# Mutating a nanobody against a Pseudomonadota toxin

Target toxin: MARIRLARTAETDLDDIWRYSVSTWGLEQAERYTALIEKAFHRLLDNPYIGRARPDVHKGYRALPVAKHVIFYTVSTDTIDVLGIPHERMDARRHLAGEGPPTEAEGTAAG

Starting nanobody: QVQLVESGGGVVQAGGSLRLSCAASGSNIRIFTRAWYRQAPGNVRRLVAAIFVGDGEINYEDSVRGRFTISRDNAENTVSLQMNSLKPEDTAIYYCNVMVLDKPTLIISKSWGQGTQVTVSS

In silico complex, binder last:
Amino acid sequence: MARIRLARTAETDLDDIWRYSVSTWGLEQAERYTALIEKAFHRLLDNPYIGRARPDVHKGYRALPVAKHVIFYTVSTDTIDVLGIPHERMDARRHLAGEGPPTEAEGTAAG
Amino acid sequence: QVQLVESGGGVVQAGGSLRLSCAASGSNIRIFTRAWYRQAPGNVRRLVAAIFVGDGEINYEDSVRGRFTISRDNAENTVSLQMNSLKPEDTAIYYCNVMVLDKPTLIISKSWGQGTQVTVSS
């Protein structure tokens, strides 16, 4: 795959994971935990189909568990869209449907 | 946007050493992985060594383990590859590589340097 595009919900989720991890475990452990998610992005660029299909959450969604979180994403021709990274105990449907962090206006931007 | 500048390639006798360096520059980026790849003529580009920035985990290709050392300098935003005990089989174009988030666009992708030639003569 050529790239991963983070939705605003996913960006917010990453910020929240970082802040929670630093406040709970300190900087070093937070760096180690977030590195697991970053390594998962590397794996997705190599093979986007390593996550399980999750049509029960939404048509076309796939899920890749990483430690206590789950990366939800879709695959197109050259792009992986990461939609959110909820904690494994969260309701994914609710989290990704706008009950979680605000979604940015869907981009009509070039690209 | 990230720019990568490699240096340190050249010609060396077998048994010799070279040190490659790669400077990364750019604004509003977050680098996840720093790596070196190499490509011999007629072959695919293959991983030589990588550092995962967040936890410092390092991986080496088996054929270079013990001879090559990847290291980074976060203050200079550079990664280096110290190559010792060089063999003719190490002859290749060496490419610096990063996996990087561009913060304004929220795009994560791999970026490549232009490559630097390493030639090991008998």
């Amino acid at each position: 795959m050529a790239r991963i595009r983070l939705a605003r919900t996913a960006e917010t989720d990453l910020d929240d994971i970082w802040r929670y991890s630093v406040s709970t475990w300190g900087l070093e452990q937070a760096e180690r935990y977030t590195a697991l998610i970053e390594k998962a992005f590397h794996r997705l660029l190599d093979n986007p189909y390593i996550g399980r299909a999750r049509p029960d959450v939404h048509k076309g969604y796939r899920a890749l568990p990483v430690a206590k979180h789950v990366i939800f994403y879709t695959v197109s021709t050259d792009t992986i869209d990461v939609l959110g990274i909820p904690h494994e105990r969260m309701d994914a449907r609710r989290h990704l449907a706008g009950e979680g962090p605000p979604t940015e206006a869907e981009g009509t931007a070039a690209g | 946007q990230v720019q990568l500048v490699e240096s340190g390639g050249g010609v060396v006798q077998a048994g010799g050493s070279l040190r490659l360096s790669c400077a990364a520059s750019g604004s509003n980026i977050r680098i996840f992985t720093r790596a070196w790849y190499r490509q011999a003529p007629g072959n695919v580009r293959r991983l030589v060594a990588a550092i995962f920035v967040g936890d410092g985990e390092i991986n080496y290709e088996d054929s270079v383990r013990g001879r090559f050392t990847i290291s980074r300098d976060n203050a200079e935003n550079t990664v280096s590859l110290q190559m010792n005990s060089l063999k003719p089989e190490d002859t290749a174009i060496y490419y610096c590589n990063v996996m990087v988030l561009d913060k304004p666009t929220l795009i994560i992708s791999k970026s490549w340097g232009q490559g630097t030639q390493v030639t090991v003569s008998s």

Numbering runs sequentially along each chain, without an antibody scheme. All structures and binding effects here come from computation rather than experiment.

The site combines a strand of the target with a neighboring helix. On the strand, the binder's CDR3 residues L106 and I108 form backbone hydrogen bonds with target L6 and I4. Along the helix, binder R30 makes a salt bridge with target E38, D55 and E57 with target K39, and K110 with target D46. Each mutant is built from the incumbent, the best design so far, and compared with it.

## L106→Q/I108→W

The predicted binding verdict on L106→Q/I108→W is much worse. Binder L106 originally touches target L6, R8 and E11, while I108 nestles against target I4, L6 and F41. The mutant cannot be placed reliably. Added polarity at 106 or bulk at 108 could be responsible.

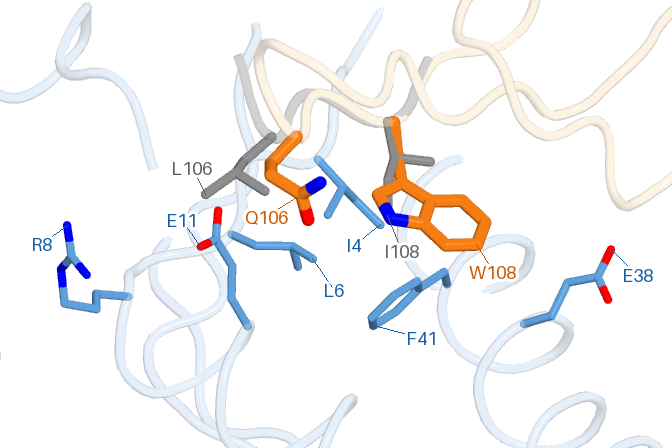
L106→Q/I108→W near target I4, L6, E11 and F41, with old side chains gray, new ones orange and target residues blue. In every panel, a dashed line is a polar contact in that particular model; the description keeps to bonds found in a majority of the models.

## I107→L/I108→P

With I107→L/I108→P, computed affinity falls far below the incumbent's. Binder I107 originally lies against target R3 and R5, but the mutant's position is uncertain. Proline lacks a backbone NH and suits strand pairing poorly, a plausible cause that cannot be separated from the leucine's effect.

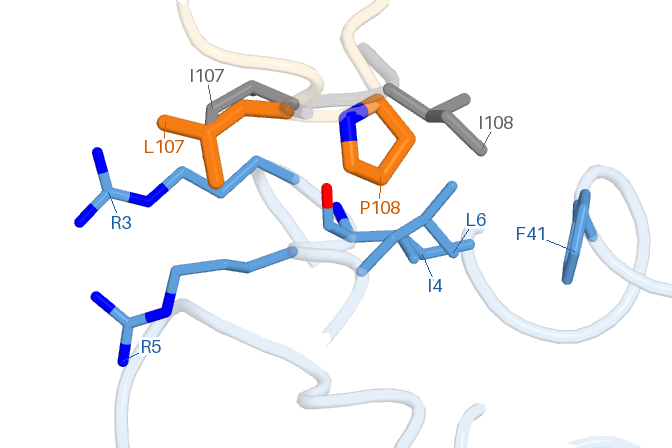
I107→L/I108→P, laid onto the incumbent's pose, near target R3, I4, R5 and F41.

## I108→F

Between I108→F and the incumbent, the predicted advantage goes heavily to the incumbent. This mutation alone leaves the binding mode unresolved. Phenylalanine is hydrophobic too, so the space among target I4, L6 and F41 appears to select for shape.

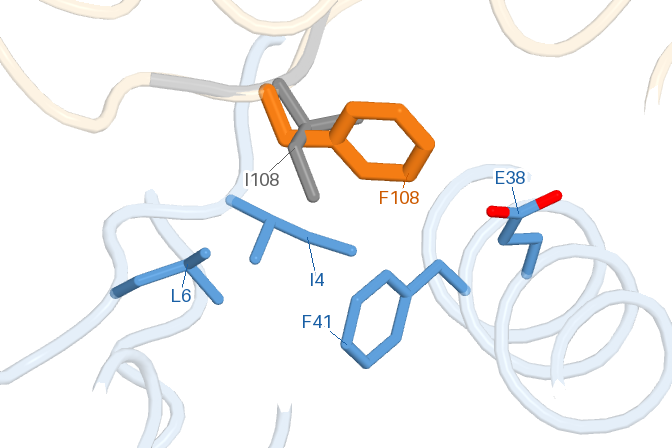
I108→F near target I4, L6 and F41.

## I107→F

Modelled binding worsens with I107→F. The ring touches target R3 and R5 just as isoleucine does, so the contacts offer no explanation. Isoleucine's β-branched side chain favors strand conformations, which may matter here.

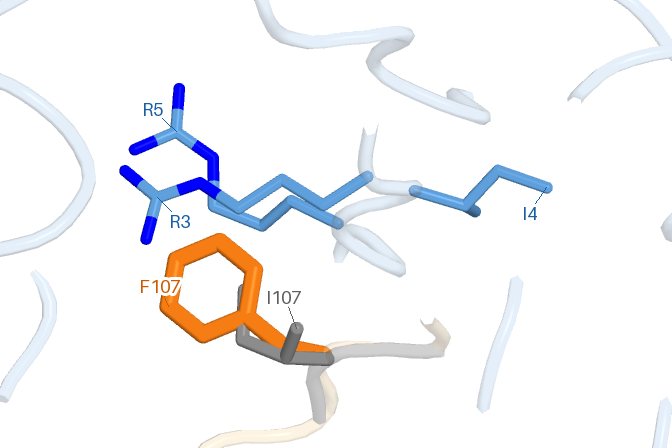
I107→F near target R3, I4 and R5.

## L106→S/I108→L

The expected affinity of L106→S/I108→L is far lower than the incumbent's, and no dependable arrangement emerges. Serine removes much of the nonpolar surface facing target L6, while leucine shifts the branch point beside target I4 and F41. Either could disturb the paired strands.

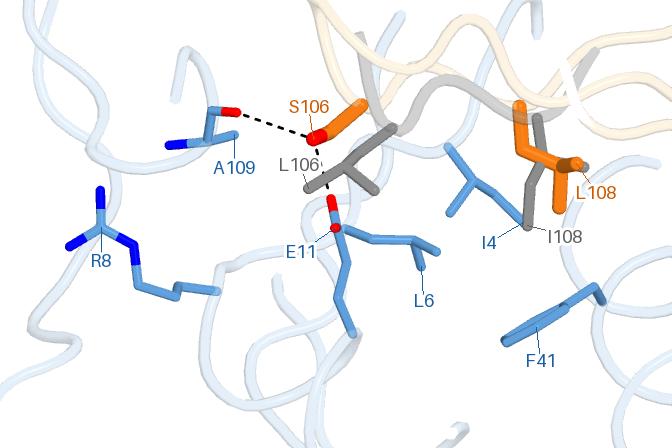
L106→S/I108→L near target I4, L6, E11 and F41.

## F52→W/L101→F

Set against the incumbent, F52→W/L101→F has the predicted advantage. In CDR2, tryptophan keeps the contact with target K39 and also reaches H42. In CDR3, phenylalanine rests on target L6, which leucine only grazes. Although binder M99 loses contact with target F41, the larger rings probably bury more surface overall. Their separate contributions are unknown, and both carry forward in the new incumbent.

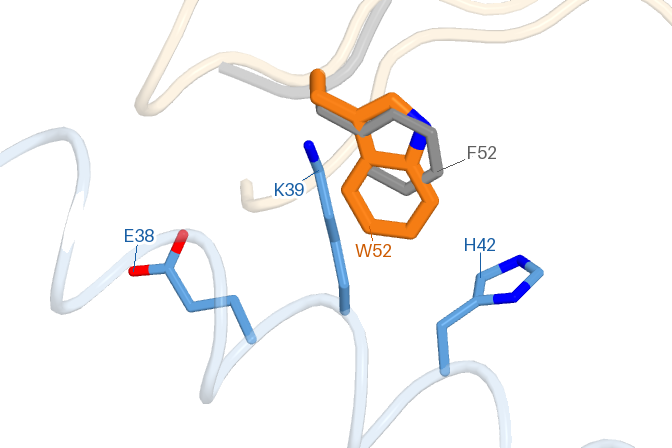
F52→W near target E38, K39 and H42.

## F101→V/S109→G

Predicted binding deteriorates sharply with F101→V/S109→G. In the incumbent, F101 covers target L6 and S109 touches target R3, but the mutant has no trustworthy placement. Valine may be too short to reach, or glycine may loosen the binder's strand.

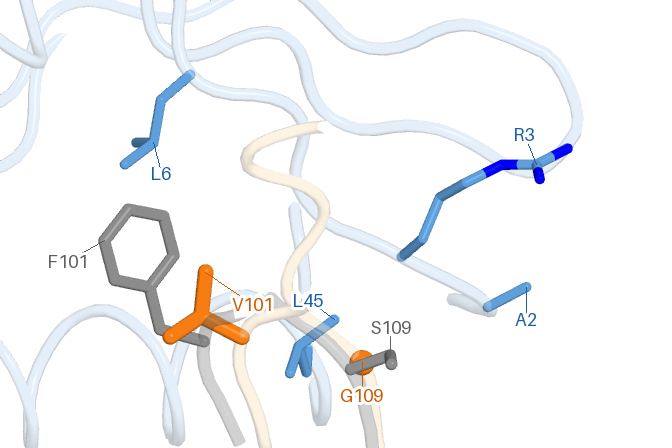
F101→V/S109→G near target R3, L6 and L45.

## R30→F

Computed affinity for R30→F is far below the incumbent's. The CDR1 arginine's salt bridge with target E38 disappears, and phenylalanine finds no lasting partner. Binder M99 gains contact with target F41, and K110 with target L45, but these apparently cannot offset losing a positive charge near the glutamate.

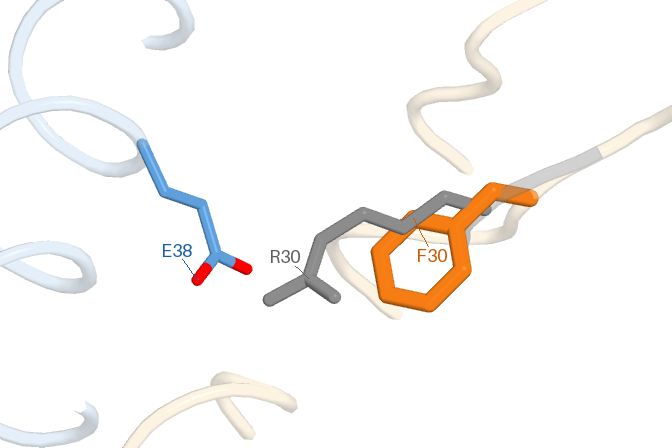
R30→F near target E38.

## M99→L

M99→L and the incumbent are roughly tied in predicted binding. Methionine touches target H42 and L45, whereas the shorter leucine touches only H42. The position seems to allow some variation in hydrophobic shape. The incumbent keeps methionine.

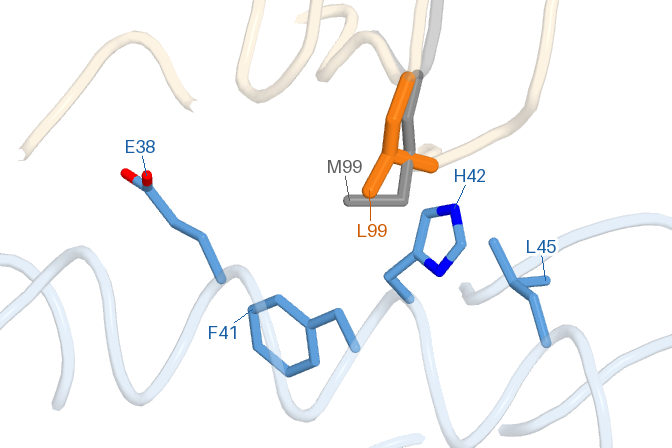
M99→L near target F41, H42 and L45.

## D55→N/S109→G

The modelled verdict on D55→N/S109→G is a large loss of binding. The incumbent's D55 lies against target R32 and A35 and pairs with K39, while S109 meets target R3. The mutant's contacts cannot be established. Asparagine removes a charge suited to this basic patch, but glycine's flexibility is an equally possible cause.

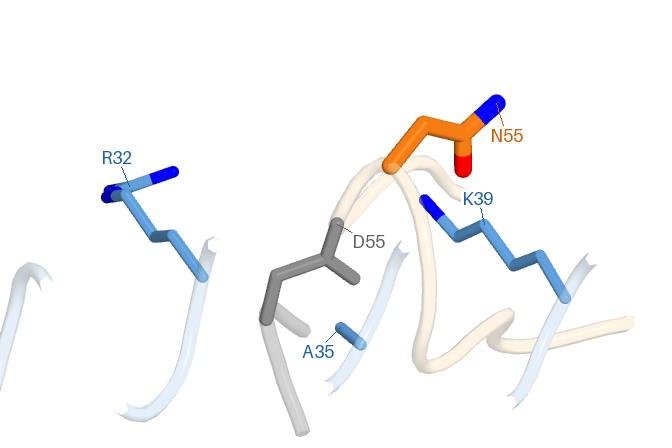
D55→N, laid onto the incumbent's pose, near target R32, A35 and K39.

## D55→W/I108→Y

Affinity is expected to be much lower for D55→W/I108→Y than for the incumbent. Tryptophan still touches target R32 but gives up A35 and the K39 salt bridge. Tyrosine keeps the backbone bond to target I4 and the contacts with I4, L6 and F41, while binder M99 regains target F41. Lost charge pairing or an ill-fitting ring at 108 could account for the drop.

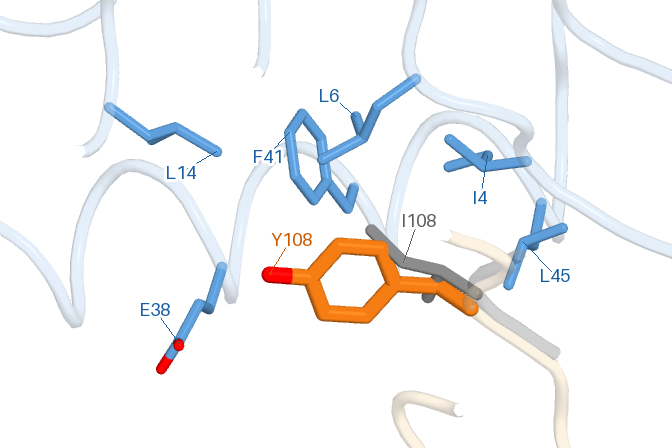
I108→Y near target I4, L6 and F41.

## I108→L

Comparing I108→L with the incumbent, the prediction strongly favors the incumbent. Leucine preserves the backbone bond to target I4 and touches I4 and F41, but loses L6. Binder F32 newly meets target F41. Because leucine and isoleucine are isomers, the result points to branching geometry, rather than size alone, as the requirement.

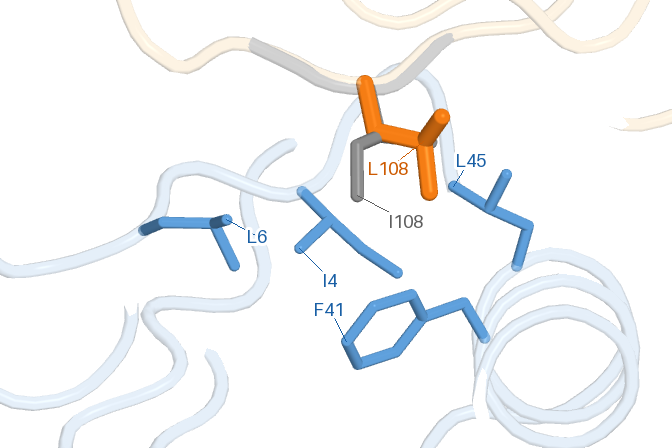
I108→L near target I4, L6 and F41.

## I108→L/S109→A

Computed binding worsens greatly with I108→L/S109→A. Leucine again misses target L6, while alanine maintains serine's contact with target R3. Since I108→L is already very costly alone, this mutant says little about alanine.

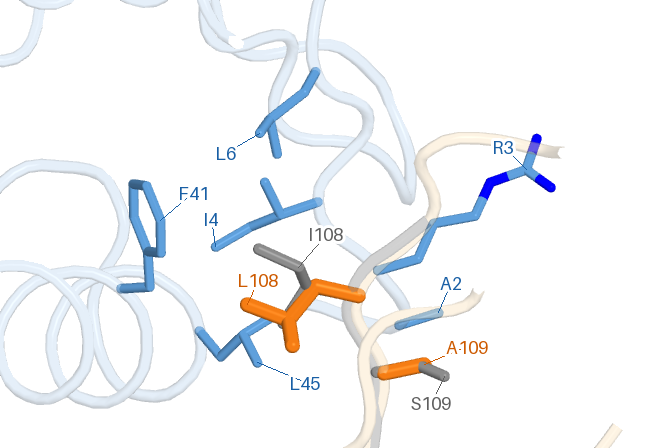
I108→L/S109→A near target R3, I4, L6 and F41.

## L106→E

The predicted affinity of L106→E is far lower than the incumbent's. The backbone hydrogen bond to target L6 survives, but side-chain packing against L6 does not, and the new carboxylate sits close to target E11. Lost hydrophobic contact would also fit the earlier glutamine and serine mutants, and here charge repulsion probably adds to it.

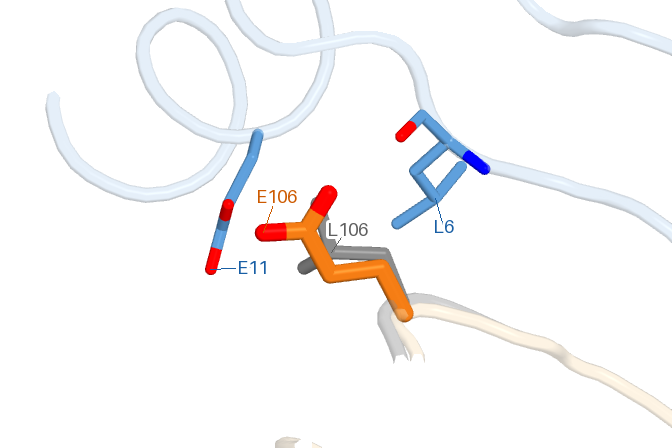
L106→E near target L6 and E11.

## T33→R

T33→R holds the advantage over the incumbent in modelled binding. Threonine scarcely reaches target H42, whereas arginine lies against it and forms a hydrogen bond, probably because its long chain carries donors across the gap. Elsewhere, binder W52 gains target E38, M99 regains target F41, and K110 trades target H42 for L45. This mutant becomes the incumbent.

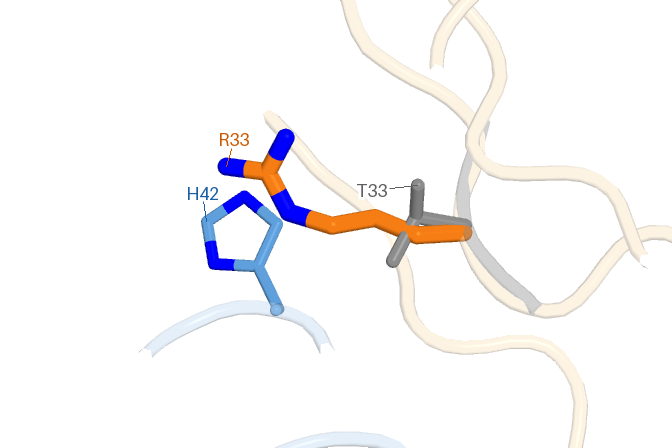
T33→R near target H42.

## S109→N

Predicted binding holds about steady with S109→N. Serine sits against target R3, while asparagine only brushes R3 and L45, suggesting that close side-chain contact here contributes little. The incumbent keeps serine.

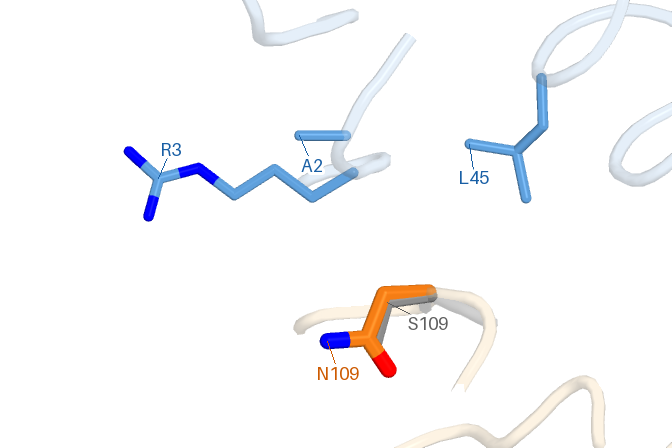
S109→N near target A2, R3 and L45.

## The resulting design

The best design carries T33→R/F52→W/L101→F. Its interface is modelled with confidence, and it is predicted to bind far better than the starting nanobody.

Final nanobody: QVQLVESGGGVVQAGGSLRLSCAASGSNIRIFRRAWYRQAPGNVRRLVAAIWVGDGEINYEDSVRGRFTISRDNAENTVSLQMNSLKPEDTAIYYCNVMVFDKPTLIISKSWGQGTQVTVSS

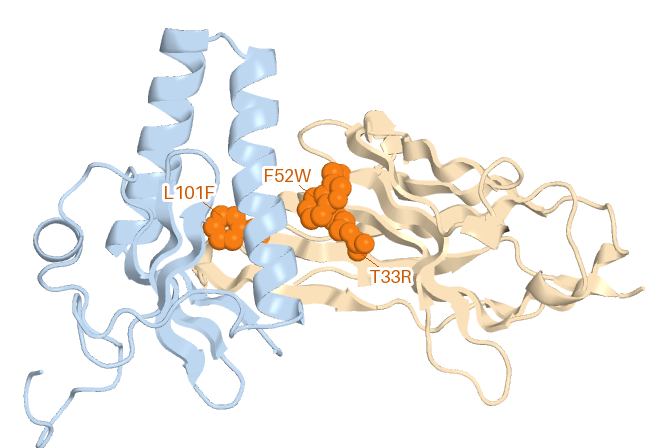
The final complex, with the target pale blue, the binder pale orange and side chains that differ from the start as orange spheres.

## What this target wants from a binder

The predictions favor a CDR3 strand whose backbone pairs with target I4 and L6. Binder position 108 needs isoleucine's fit among target I4, L6 and F41: even leucine is costly, and every mutant replacing it fares far worse. Leucine is preferred at 106, where a negative charge beside target E11 should be avoided, and isoleucine outperforms phenylalanine at 107. Position 99 accepts methionine or leucine, and 109 serine or asparagine. Glycine at 109 is suspect, though never tested alone.

Around this core, the models favor side chains with reach: arginine at binder 33 to hydrogen-bond with target H42 and, as a pair, tryptophan at 52 against target E38, K39 and H42 with phenylalanine at 101 against target L6.

The favored design also matches the helix's charges, with binder D55 and E57 facing target K39 and binder K110 facing target D46, although none is tested in isolation. Arginine at binder 30 is strongly preferred to phenylalanine, even though its salt bridge with target E38 is not among the final model's contacts.